Redesigning an antibody against ribosomal protein bL21

The target is large ribosomal subunit protein bL21 from Natranaerobius thermophilus: MYAVIETGGKQYKVSEGDVLEIEKLSQETEEQVTFDKVLLVKDDENVKVGTPVLEEAQVEGTVLEHGKGEKVTVFKYKPKKNYRRKQGHRQPFSKVKIDKIKLNG

The starting antibody Fv, with heavy (H:) and light (L:) chains each numbered sequentially, is: VH: EVQLVQSGAEVKKPGASVKVSCKASGYTGTNLVIHWVRQAPGQGLEWIGYILAKYGETTYRRKFQGRVTMTADTSTSTVYMELSSLRSEDTAVYYCARFTHVLGGSGSSHYWGQGTLVTVSS VL: DVQVTQSPSSLSASVGDRVTITCRSSQSPPDLYDFNLLSWYLHKPGKAPQLLIYEASRRASGVPDRFSGSGSGTDFTLTISSLQPEDFATYYCQQLERTSATFGQGTKVEIK

Backbone model:
């Protein structure tokens, strides 16, 4: 069984037990998060497809951690003096374990 | 059982606007999706767009972009479709609909409102 | 916008005839879907559209086996193997996608 969810403007194919890295969420670690923009749910025999979303589907997950991805280095020069200013920028993310795909309706 | 109940017929002049309501009577969820479809006299079914009521997110067919606005009042499970700059070609029956695809392919998955006749005449 | 084109726009037929209606969509299904979300409807004046076929080839509950759908990608066909008196109606295909639910322009099946 898998679902396709939309979060942070991106789409993810998920199954129960999966761990995802997604756009950083506001929930704290160990908090439950619910994804209610479910575009599709498929099991072995059947499929439900949203137009655009399945009104009665939800995907529940638990925030495992927050972090930052790869460091992006930015250099700035100040013309008055030859300054080099190194500015690191990392992409914030949340790791989420997918706990349950709910089909009810 | 959820029923889609639309506002009554309207007569408008060219250049005016019309706002049609659709209430999802008996709906208890929070993530209602409503599509709008029209049928002009002697014409086929024409999809206009949809609204995802909870988020106010809309998608409109390009033909209607700039003239159609869909809004929702989630507290009453009611959506609205407003069509502006009306022309005689906009005379049609306007339907709201839910297009659902139930697991296992059993039963009806599509629900239609009763339709709202909008007549545009000078 | 997704474009959905039916052919023919109308046809005349007799009871017992085989009828074939085609539908072409301007877009293939999204990569995230492993199947075709093309539906066929029967529509008579004064009634709501009746779903005949979903997922390109699956008959809806209660639909007689004389109705069949086929096709994939962008090209789809509805076949009525032996036309019955109650089958004289207008038929629509509908492409269901995440961002659209576009109908074809319809095919009117009339008695000859």

All structures and binding effects described here come from computation, and none has been measured.

What does L:Y33L do in CDR-L1? Predicted binding is about unchanged. The tyrosine rests against target L40 and V49, while the leucine meets target V4 and Q11. Hydrogen bonds and salt bridges also come and go elsewhere, so the candidate seems to trade one set of contacts for a comparable one. The starting design remains the parent sequence.

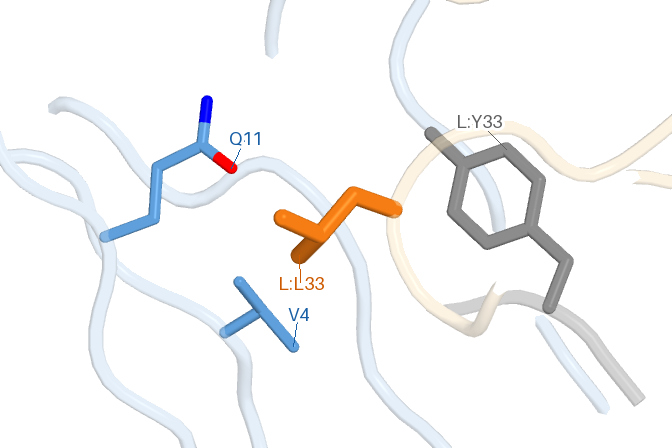
L:Y33L near target V4 and Q11, with the old binder laid onto the new pose, the old side chain gray, the new one orange and target residues blue. Only one of the repeated predictions is pictured each time, with dashes for its possible hydrogen bonds; only those that persist from model to model count as bonds in the text.

What about pairing H:V102L in CDR-H3 with L:Y33F? The result is a predicted gain, and both replacements enter the parent sequence. H:L102 grazes target K48, as the valine does, and also brushes E56. L:F33 keeps an aromatic ring against target L40 but loosens the contact with V49, and L:D34 loses its salt bridge to target K42. Shedding a hydroxyl may suit this hydrophobic patch, but the contacts offer no clear explanation, and neither replacement can be credited alone.

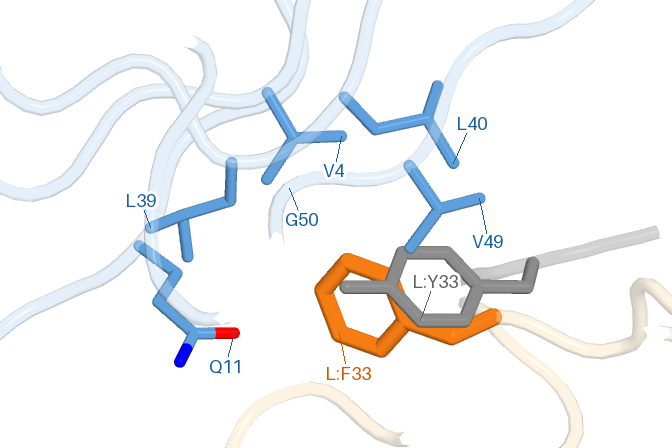
L:Y33F among target V4, Q11, L39, L40, V49 and G50.

How does H:L32Y fare in CDR-H1? It brings a predicted loss and is dropped. The leucine hardly reaches target E55, whereas the tyrosine presses against it. H:Y27 also engages that glutamate, while H:V33 loses its packing there. The larger ring may disturb a neighbor that already fits well.

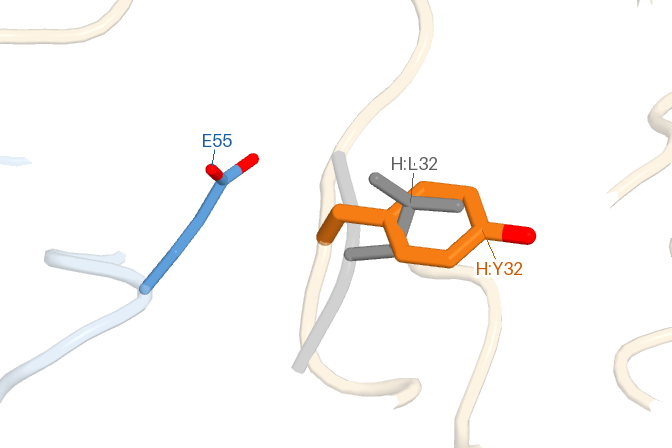
H:L32Y beside target E55.

What happens with L:L32T in CDR-L1? This candidate shows a predicted gain and becomes the parent sequence. The leucine only skims target V4 and L40, and the threonine only skims V49. Over in CDR-H3, however, H:L103 picks up target L54. A smaller, more polar residue may suit a position with so little to bury against the target, letting other loops settle.

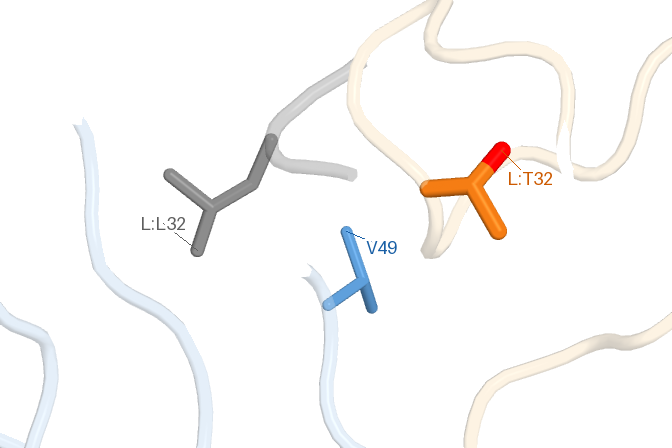
L:L32T near target V49, with the old binder superimposed on the new pose.

Does L:R58V in CDR-L2 make a difference? It gives a predicted loss, so the arginine stays. That arginine lies near target K48, another positive charge, and removing it might be expected to ease repulsion. But the valine makes no lasting target contact, and L:L37 loses its hold on target V49. The arginine may help arrange the surrounding loops.

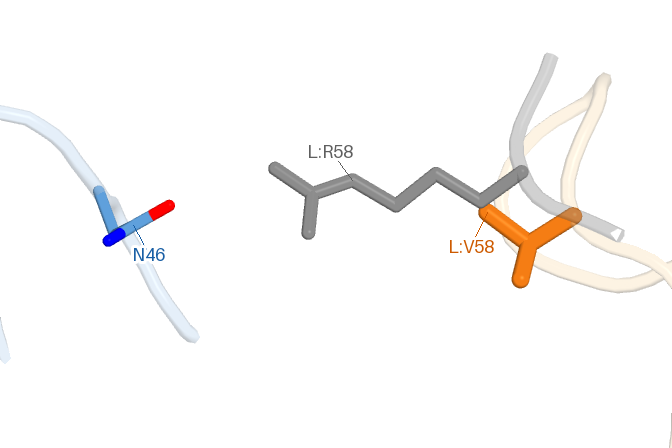
L:R58V with target N46.

What follows from H:N31R in CDR-H1? A predicted loss, which leaves the parent sequence as it is. The asparagine hydrogen-bonds to the backbone of target D36. The arginine lies against D36 and E55 and bonds to the backbones of target E55 and A57, while H:V33 loses its packing with E55. The new bonds may not repay that disturbance and the cost of pinning down a long, charged side chain.

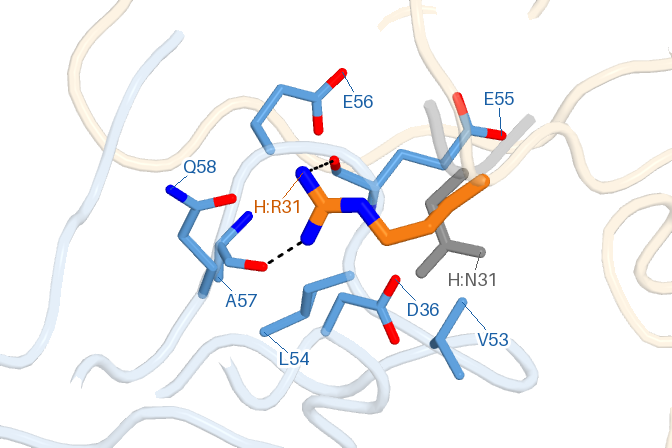
H:N31R with target D36 and the stretch from V53 to Q58.

How does the interface respond to L:F33V? With a predicted loss, so phenylalanine is retained. Its ring sits against target L40, whereas the valine makes only glancing contact with V47 and V49. H:L103 also lets go of target L54. Since leucine does about as well as tyrosine here, the position probably needs hydrophobic reach more than aromaticity, and valine falls short.

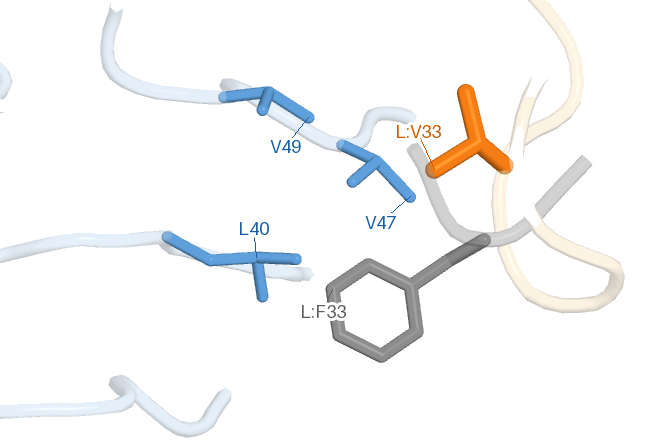
L:F33V near target L40, V47 and V49.

What is the effect of H:F99T in CDR-H3? The candidate takes a predicted loss and is set aside. The phenylalanine's backbone hydrogen bond to target T51 gives way to faint contacts with T51 and E55. The binder's pose shifts, parting H:V33 from target P52 and H:L103 from target K48 and L54. Although the bond comes from the backbone, the bulky side chain may be what holds the loop in place.

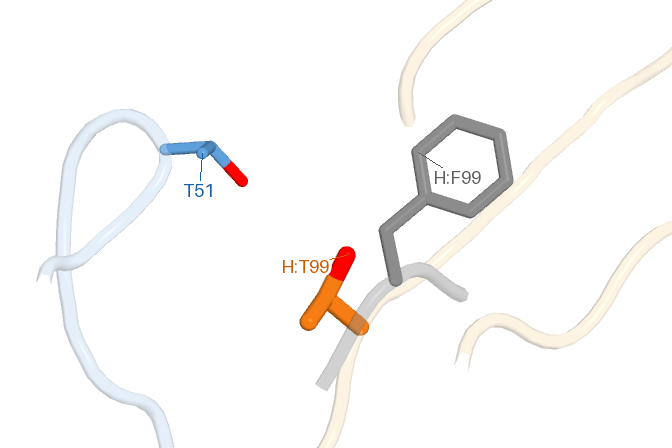
H:F99T beside target T51.

And H:S109G in CDR-H3 together with L:N36T in CDR-L1? Predicted binding stays about level, and neither replacement is kept. Neither position touches the target consistently before or after. Elsewhere, new contacts from H:L102 appear to offset lost ones, including those of L:F33 and L:L37.

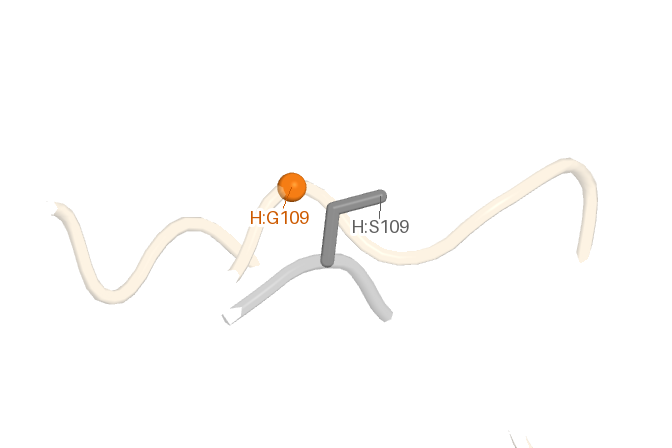
H:S109G, with no target residue near enough to draw.

What does one extra carbon do in H:V33I? It probably causes a predicted loss, and valine stays at this CDR-H1 position. The isoleucine preserves the contacts with target P52 and E55, including the backbone hydrogen bond, and adds V53. Yet H:H35 loses its bond to the backbone of target T51, suggesting that the added bulk nudges a snug arrangement out of line.

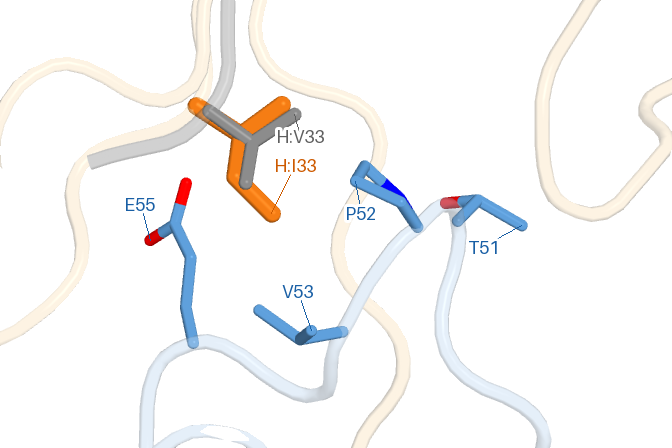
H:V33I among target T51, P52, V53 and E55.

How does H:N31I compare? It yields a predicted gain and joins the parent sequence. The asparagine's hydrogen bond is exchanged for packing against target D36 and V53. Meanwhile H:Y27 gains a hydrogen bond to target E55, and H:L52 reaches target P52. A compact hydrophobic side chain seems to suit the surface beside V53, and unlike arginine it leaves the contacts of H:V33 intact.

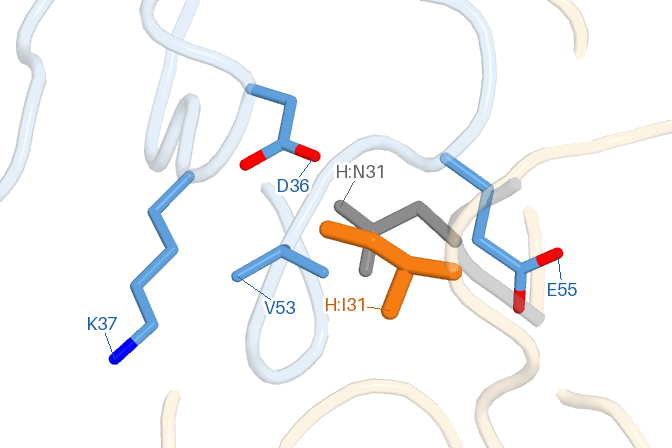
H:N31I with target D36, K37, V53 and E55.

What comes of combining H:K54R in CDR-H2 with L:E97Y in CDR-L3? The pair produces a predicted loss and is discarded. Arginine forms a salt bridge to target D36 just as lysine does, and the tyrosine, like the glutamate, scarcely meets target T51. The cost may be indirect, since H:Y27 loses its bond to target E55 and H:L103 leaves target L54 and A57. Either replacement could be responsible.

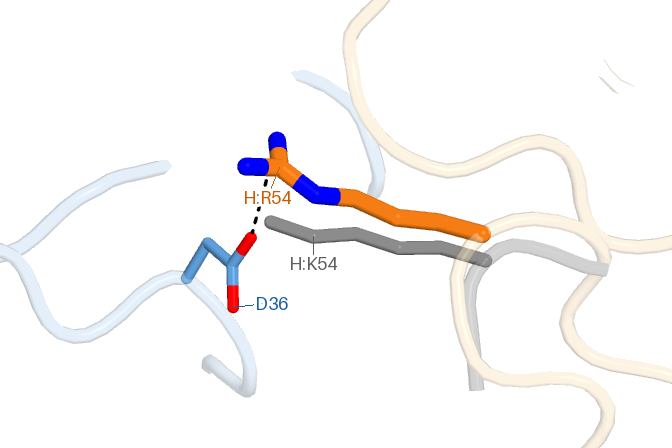
H:K54R beside target D36.

What if H:I31A is paired with H:L52S in CDR-H2? The predicted loss is large, and the parent sequence stands. There, both side chains rest on target V53, with H:I31 also covering target D36 and H:L52 covering target P52. The candidate cannot be placed reliably on the target, so its contacts are unknown. Shortening both side chains plausibly removes a shared hydrophobic anchor, though their separate roles are unresolved.

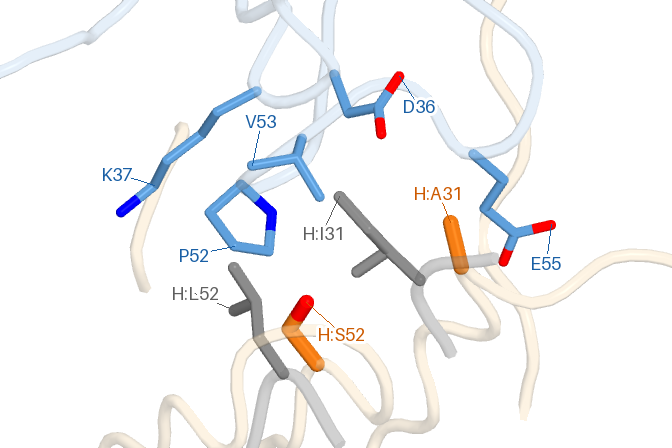
H:I31A and H:L52S with target D36, K37, P52, V53 and E55.

Where do H:H35Y in CDR-H1 and L:F35I in CDR-L1 lead? To roughly the same predicted binding, so neither is carried forward. The tyrosine lacks the histidine's bond to the backbone of target T51 and only brushes T51 and P52. The isoleucine keeps target V47 and V49 but gives up L40 and K42. New contacts, from H:I31 to target K37 and from H:H101 to target T51, may compensate.

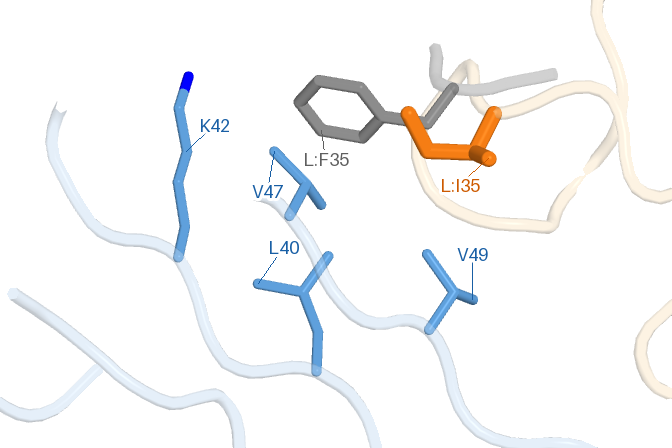
L:F35I near target L40, K42, V47 and V49.

What does a ring do in L:T32F? It leads to a predicted loss, and the threonine remains. Where threonine just grazes target V49, phenylalanine lies against both L40 and V49. However, L:F33 loses target L40, and H:L103 slips off target L54 and A57. The new ring seems to compete with its neighbor, and threonine now outperforms both larger hydrophobic residues tried here.

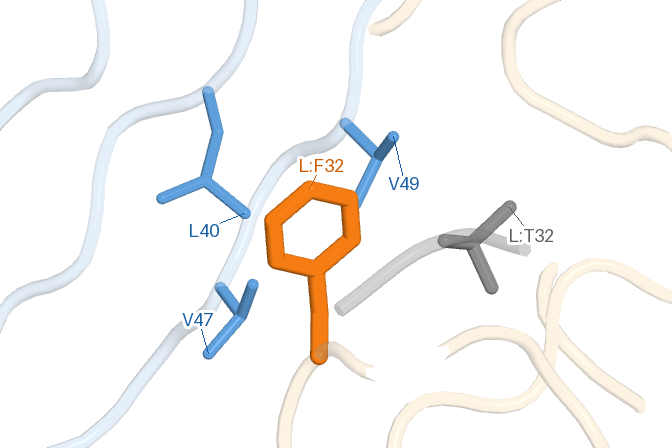
L:T32F near target L40, V47 and V49, with the old binder overlaid on the new pose.

The best design carries H:N31I, H:V102L, L:L32T and L:Y33F. It shows a large predicted gain over the start, with moderate confidence in the modelled interface.

Its sequence is: VH: EVQLVQSGAEVKKPGASVKVSCKASGYTGTILVIHWVRQAPGQGLEWIGYILAKYGETTYRRKFQGRVTMTADTSTSTVYMELSSLRSEDTAVYYCARFTHLLGGSGSSHYWGQGTLVTVSS VL: DVQVTQSPSSLSASVGDRVTITCRSSQSPPDTFDFNLLSWYLHKPGKAPQLLIYEASRRASGVPDRFSGSGSGTDFTLTISSLQPEDFATYYCQQLERTSATFGQGTKVEIK

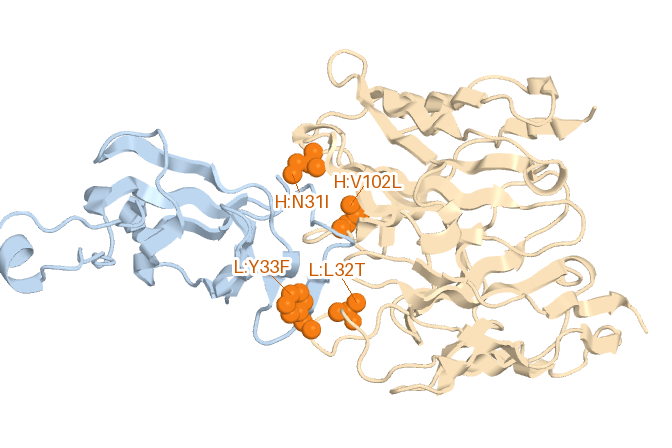
The final complex, with the target pale blue, the binder pale orange and side chains that differ from the start as orange spheres.

Against this target, the predictions favor hydrophobic cover for the loop around P52 and V53, supplied by H:I31, H:V33, H:Y50 and H:L52. Medium aliphatic side chains suit H:31 and H:52, and valine is probably large enough at H:33. Phenylalanine is preferred to threonine at H:99, whose backbone bonds to target T51. Polar partners surround this core: H:K54 and H:Y55 for target D36, H:E57 for target K37, and H:R98 and H:Y27 for target E55, though most of these are untested by replacement.

On the target's strands, the predictions favor hydrophobic side chains longer than valine at L:33 and a hydrophobic residue at L:35, facing the patch around target L40, V47 and V49, with a small residue at L:32. They disfavor shrinking H:31 and H:52 together, arginine at H:31, aromatic bulk at H:32 or L:32, and valine at L:58 despite the like charge it removes. Above all, they caution against enlarging a side chain when its new contacts come at a neighbor's expense.